The target is a GIY-YIG nuclease family protein from an unclassified Curtobacterium, or possibly one domain of it: MPLSSDERKTYRVYALVDPTNGVPYYVGQTANTLANRRQDHVRKSGNTRKGTWVRGLLSNHLEPQIVLLEELTGHRRDAYEREAYWIRKLRDEGQPLLN

The starting binder is a nanobody, numbered sequentially rather than by an antibody scheme: QVQLQESGGGLVQAGGSLRLSCAASGSVSSTYITTWYRQAPGKQREWVATMFDGGVTAYASSVEGRFTLSRDNAKNTVYLQMNSLKPEDTAVYYCNLSQGSKRYWGQGTQVTVSS

The site spans the target's loop from P19 to P24, strand residues including Q65, V67 and L69, and a helix ending at E93, followed by G94 and Q95. Initially, the binder's framework residues Y37 and W47 lie against that loop, while CDR2 reaches the strand and pairs D53 with target K89. Every structure and binding effect here is computed, not measured.

Is binding worse or better with T31W and Y59R? Far worse, by prediction. In CDR1, T31 only grazes target E93, whereas tryptophan rests against D92 and E93. In CDR2, R59 keeps the tyrosine's backbone hydrogen bond to target Q65. These contacts don't explain the loss.

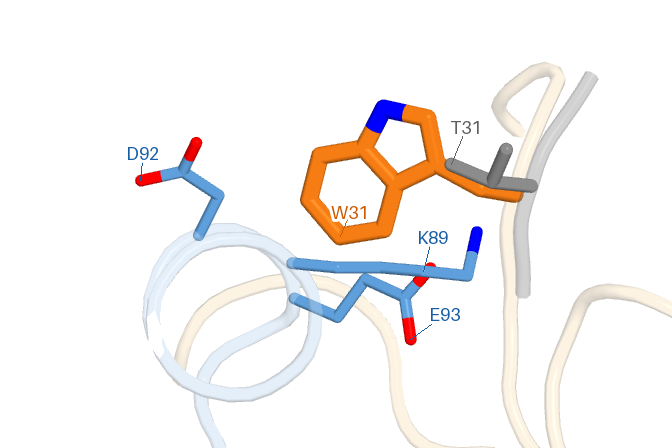
T31W near target K89, D92 and E93, with the old side chain gray, the new one orange and target residues blue. In every panel, a dashed line is a polar contact in that particular model; some don't hold up in repeat predictions, and the text doesn't count them.

How does the T31I, T35I, F52G mutant compare with the start? It is predicted to bind more tightly, and all three swaps carry forward. In CDR1, I31 has no steady contact, but I35 packs on target V23 where threonine only brushed N21, a plausible hydrophobic gain. In CDR2, glycine gives up the phenylalanine's contact with target P24. The pose shifts and sheds other contacts, including the salt bridge to target K89, so credit is hard to assign.

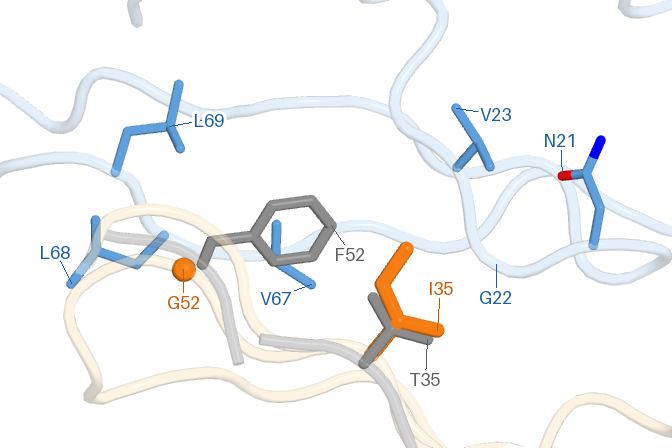
F52G and T35I near target V23, V67 and L69, with the old binder laid onto the new pose.

How does binding shift, if at all, with T50K and V56L? The prediction shifts far downward, leaving no reliable pose. Before these CDR2 swaps, T50 hydrogen-bonds to the target's G22 backbone and V56 touches target L34 and L68. A long, charged lysine may fit poorly so close to the loop.

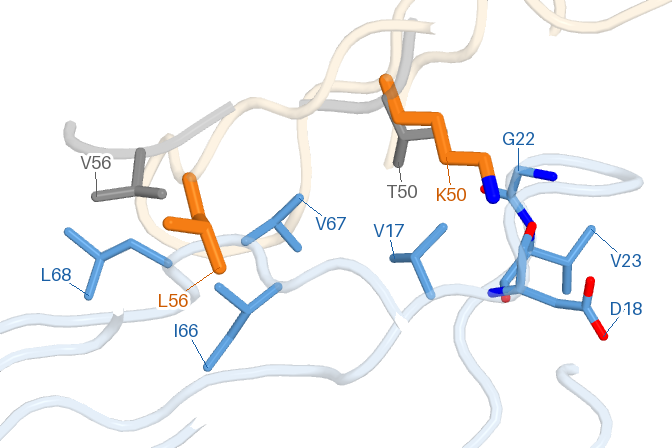
V56L and T50K near target G22, V67 and L68, overlaid on the earlier pose.

True or false: I35S, S98N and S101D would boost affinity? False; predicted affinity plunges, and the binder has no dependable placement. Serine removes the hydrophobic group resting on target V23. In CDR3, S98 bonds to target Q95 and S101 to the D92 backbone, where an aspartate might be repelled by the acidic D92 and E93.

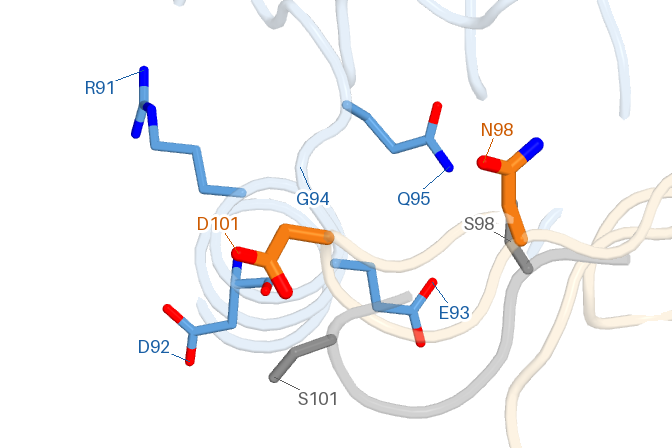
S101D and S98N near target D92, E93 and Q95, overlaid on the earlier pose.

After G52N, S98N and S101T, how well does the binder bind? Probably far less well, as no convincing complex is predicted. Asparagine puts a polar group near the target's hydrophobic V67, L68 and L69, and both hydrogen-bonding serines are again replaced. Any of these could be responsible.

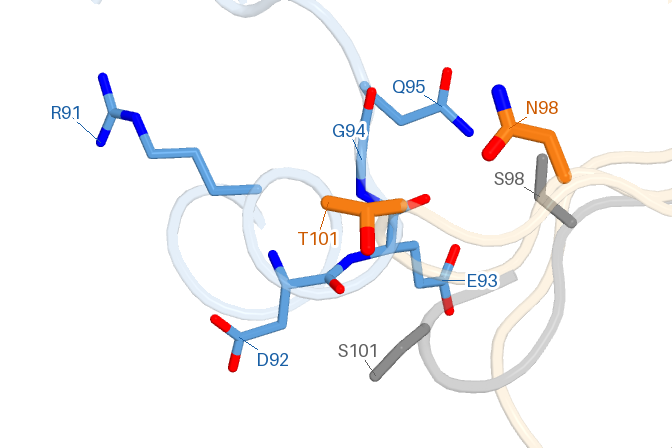
S101T and S98N near target D92, E93 and Q95, overlaid on the earlier pose.

Would the T50S, G54N, S101N mutant improve on the best design so far? No, it is a large predicted setback, with the pose uncertain. Serine keeps the hydroxyl that could bond to target G22 but lacks threonine's methyl. Asparagines replace CDR2's G54, which skims target L68, and S101, the partner of target D92.

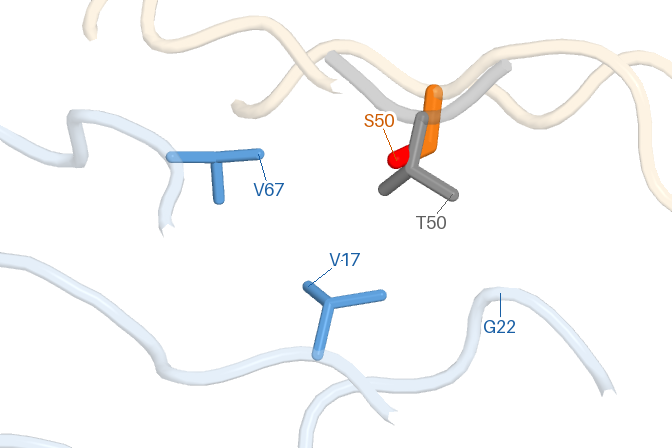
T50S near target V17, G22 and V67, overlaid on the earlier pose.

Is binding worse or better with T50Q and G54Y? Much worse in the model, which cannot place the binder reliably. Glutamine can donate a hydrogen bond, but may be too long for threonine's spot beside target G22. Tyrosine adds a large ring where glycine sits near target L68.

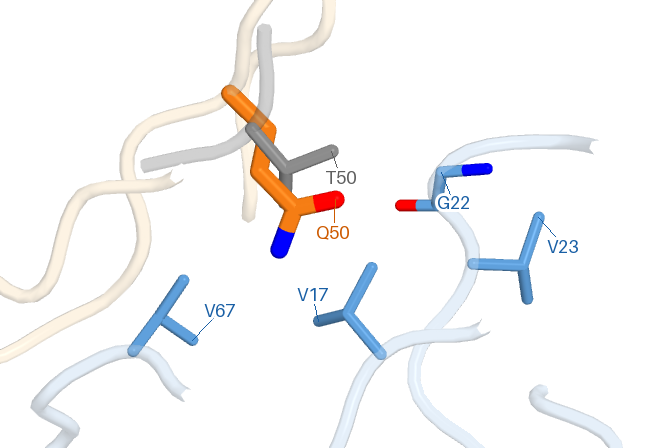
T50Q near target V17, G22 and V23, overlaid on the earlier pose.

How does the G52D, R103W mutant compare with the best design so far? It is expected to bind far more weakly, without a settled pose. Aspartate brings charge toward the target's hydrophobic strand, where burying it would be costly. Tryptophan replaces the CDR3 arginine that hydrogen-bonds to target Q95.

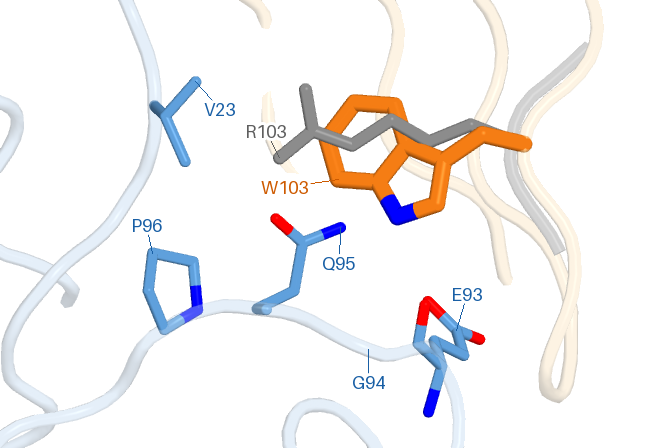
R103W near target V23, G94 and Q95, overlaid on the earlier pose.

Which way does binding move with G52L and V56I? Upward, by prediction, and both swaps are kept. Leucine reaches target P24, which glycine does not, and position 56 trades target L34 and L68 for L69 and W86. As the pose shifts, the binder's I33 regains target Q95, and W47 meets V17 and Q65. Fuller hydrophobic packing is the likely reason.

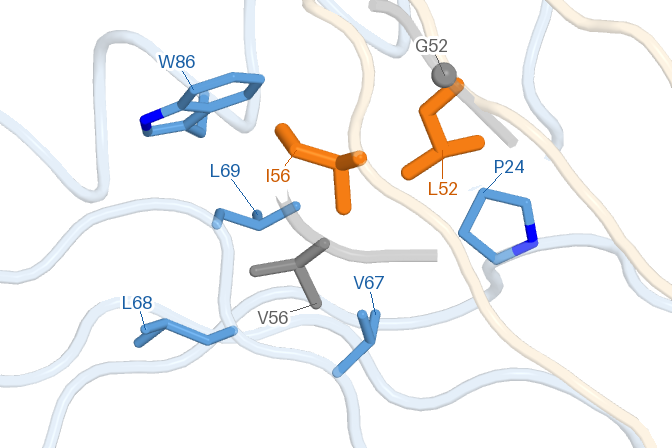
V56I and G52L near target P24, L69 and W86, with the old binder laid onto the new pose.

True or false: Y32W, D53T and T57S would raise affinity? False; computed affinity goes down. In CDR1, Y32 leans on target E93, but tryptophan finds no steady partner. T53 escapes the like charge of target E93 and hydrogen-bonds to it, yet forfeits the salt bridge to K89, which may matter more. Position 57, in CDR2, grazes target V67 either way.

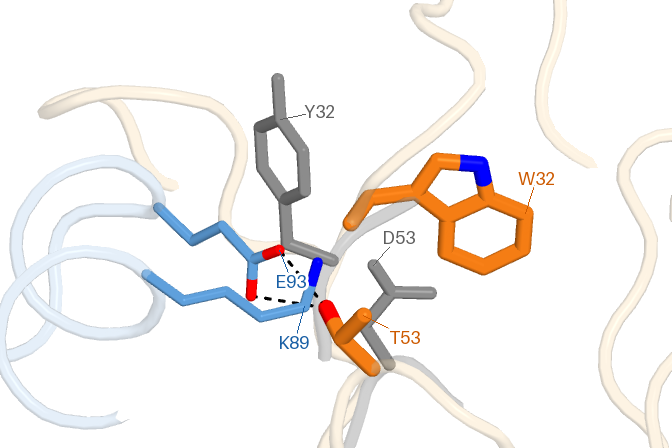
D53T and Y32W near target K89 and E93.

After Y32D, L52F and Y59S, how well does the binder bind? Probably better, the prediction says, and this becomes the best design so far. Leucine at 52 packs only on target P24, while the broader phenylalanine also covers V67, L69 and L90. S59 makes a backbone hydrogen bond to target Q65, which tyrosine by now scarcely touches, and S98 regains target Q95. These gains may outweigh placing a negative D32 against target E93.

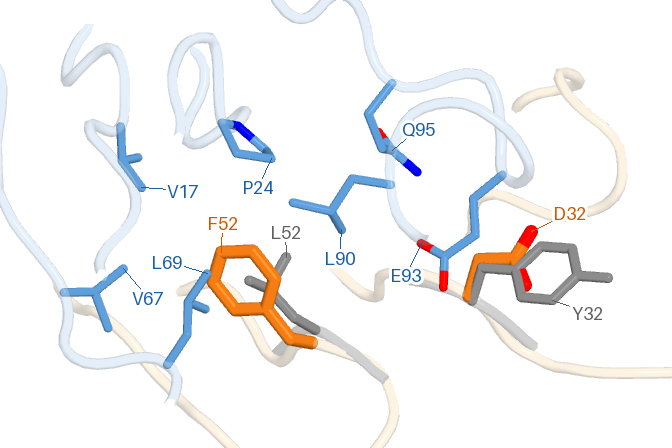
L52F and Y32D near target P24, V67, L69, L90 and E93.

Would adopting I33W, S101W and R103Y be an improvement? No, predicted binding falls steeply and no trustworthy pose remains. I33, in CDR1, sits against target P24 and Q95, perhaps without room for tryptophan. The other two rings replace residues with only glancing contacts, S101 at target E93 and G94, and R103 at V23 and Q95.

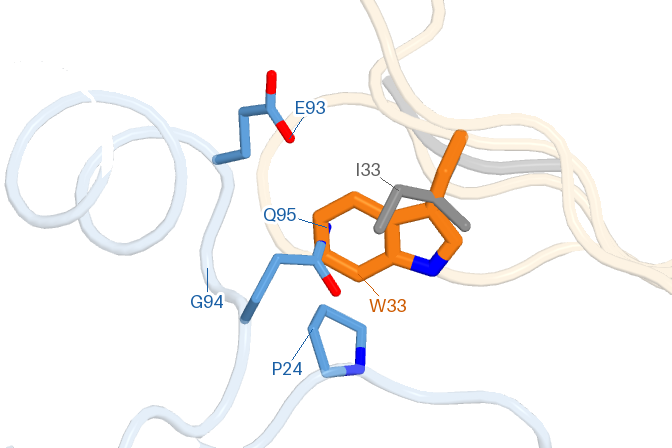
I33W near target P24, E93 and Q95, overlaid on the earlier pose.

Is binding worse or better with T50N, T57S and S98M? Far worse as computed, with the pose unresolved. Methionine lacks the hydroxyl that serine offers target Q95, and asparagine may not reproduce threonine's bond to target G22. The lightly engaged position 57 seems a less likely cause.

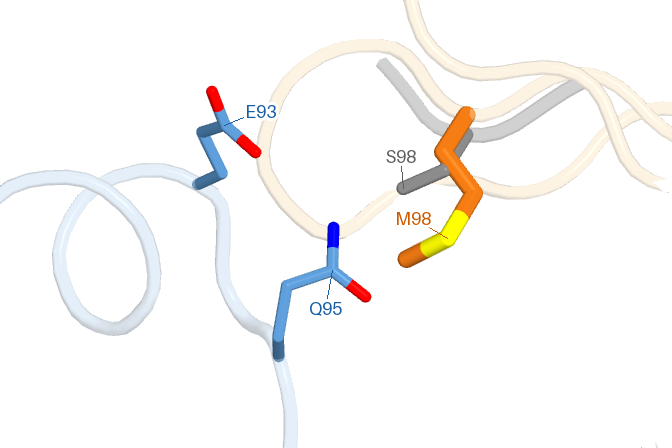
S98M near target E93 and Q95, overlaid on the earlier pose.

How does the I35P, I56L mutant compare? It is modelled as a far weaker binder, with no clear docking position. I35 now only brushes target N21 through V23, but proline could distort the binder's own strand. Leucine changes the shape of the side chain resting on target L69 and W86.

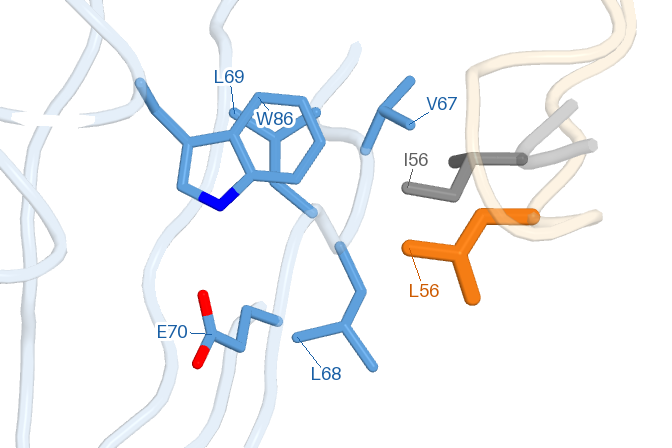
I56L near target L69 and W86.

How does binding shift with D32H and I56V? Sharply downward, in the prediction. Histidine removes the like charge beside target E93 but hardly touches it, though the binder's I31 and G100 pick up contacts there. Valine, one carbon shorter than isoleucine, keeps target L69 and loses W86, suggesting that this reach matters.

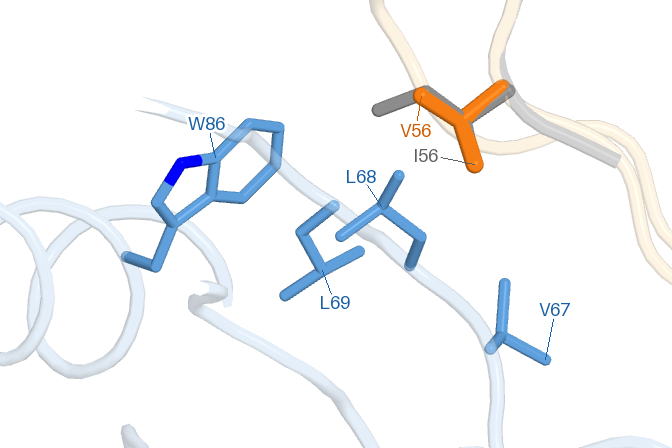
I56V near target L69 and W86.

True or false: F52W, I56W and S98F would strengthen binding? False; expected affinity drops greatly, and no credible pose emerges. Two tryptophans may overfill the hydrophobic patch formed by target P24, V67, L69, W86 and L90. Phenylalanine cannot make serine's hydrogen bond to target Q95.

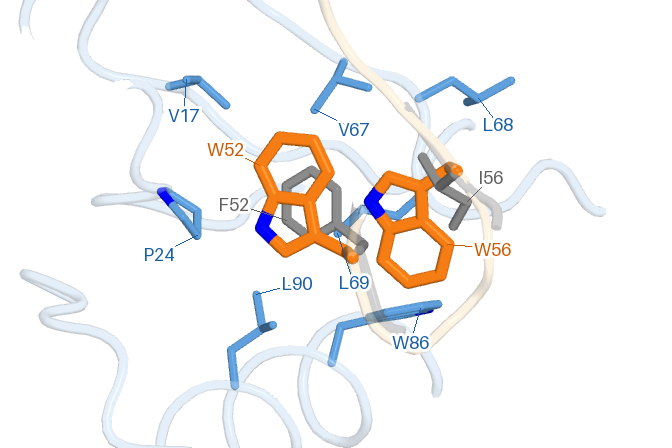
F52W and I56W near target P24, L69, W86 and L90, overlaid on the earlier pose.

After I56L, T57S and S59R, how well does the binder bind? The model suggests far less well. Leucine keeps target L69 but misses W86, as valine does, so isoleucine's branching may matter as well as its size. R59 loses the backbone bond to target Q65, while S57 still grazes V67.

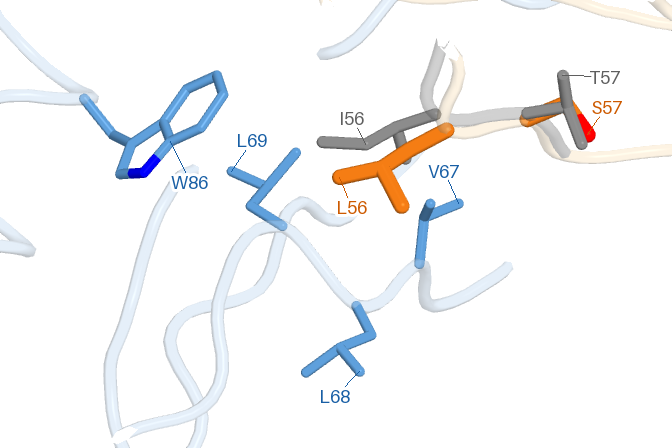
I56L and T57S near target V67, L69 and W86.

Would the I35P, T50W, S59L mutant be a step forward? No, a large predicted step back, with no secure pose. Proline and bulky tryptophan both face the target loop around G22, where T50 makes its hydrogen bond. Leucine replaces the serine bonded through its backbone to target Q65.

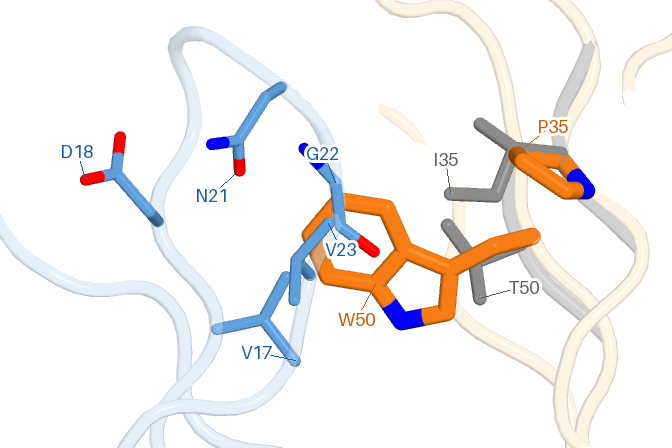
T50W and I35P near target N21, G22 and V23, overlaid on the earlier pose.

Is binding worse or better with F52L and R103I? Far worse, by prediction. Leucine holds target P24 but loses V67, L69 and L90, supporting the idea that the ring fills this patch better. I103 loses arginine's light touch on target V23 and Q95, and S98's bond to Q95 also disappears, so either swap may contribute.

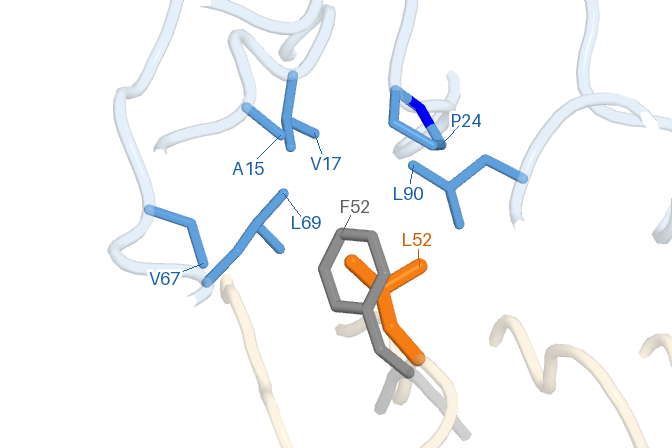
F52L near target P24, V67, L69 and L90.

The best design overall carries T31I, Y32D, T35I, V56I and Y59S, with F52 restored, and is predicted to bind far better than the start, with a confidently modelled interface: QVQLQESGGGLVQAGGSLRLSCAASGSVSSIDITIWYRQAPGKQREWVATMFDGGITASASSVEGRFTLSRDNAKNTVYLQMNSLKPEDTAVYYCNLSQGSKRYWGQGTQVTVSS

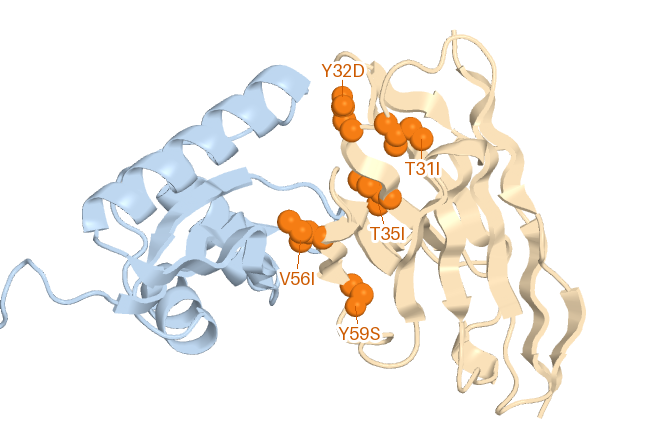
The final complex, with the target pale blue, the binder pale orange and side chains that differ from the start as orange spheres.

Every mutant combines swaps, so single-position preferences are inferences. The predictions favor a hydrophobic center, with the binder's F52 spanning target P24, V67, L69 and L90, and I56 reaching L69 and W86. Beside it, Y37 and W47 hold the target loop around N21, I33 covers P24 and Q95, and the small A58 rests on V67.

Around this center, the predictions favor compact polar residues: T50 bonded to target G22, D53 paired with K89, S59 with its backbone bond to Q65, and S98 bonded to Q95. They argue against replacing T50 or S98, proline at 35, polar side chains at 52, valine or leucine in place of I56, and crowding the interface with additional large rings.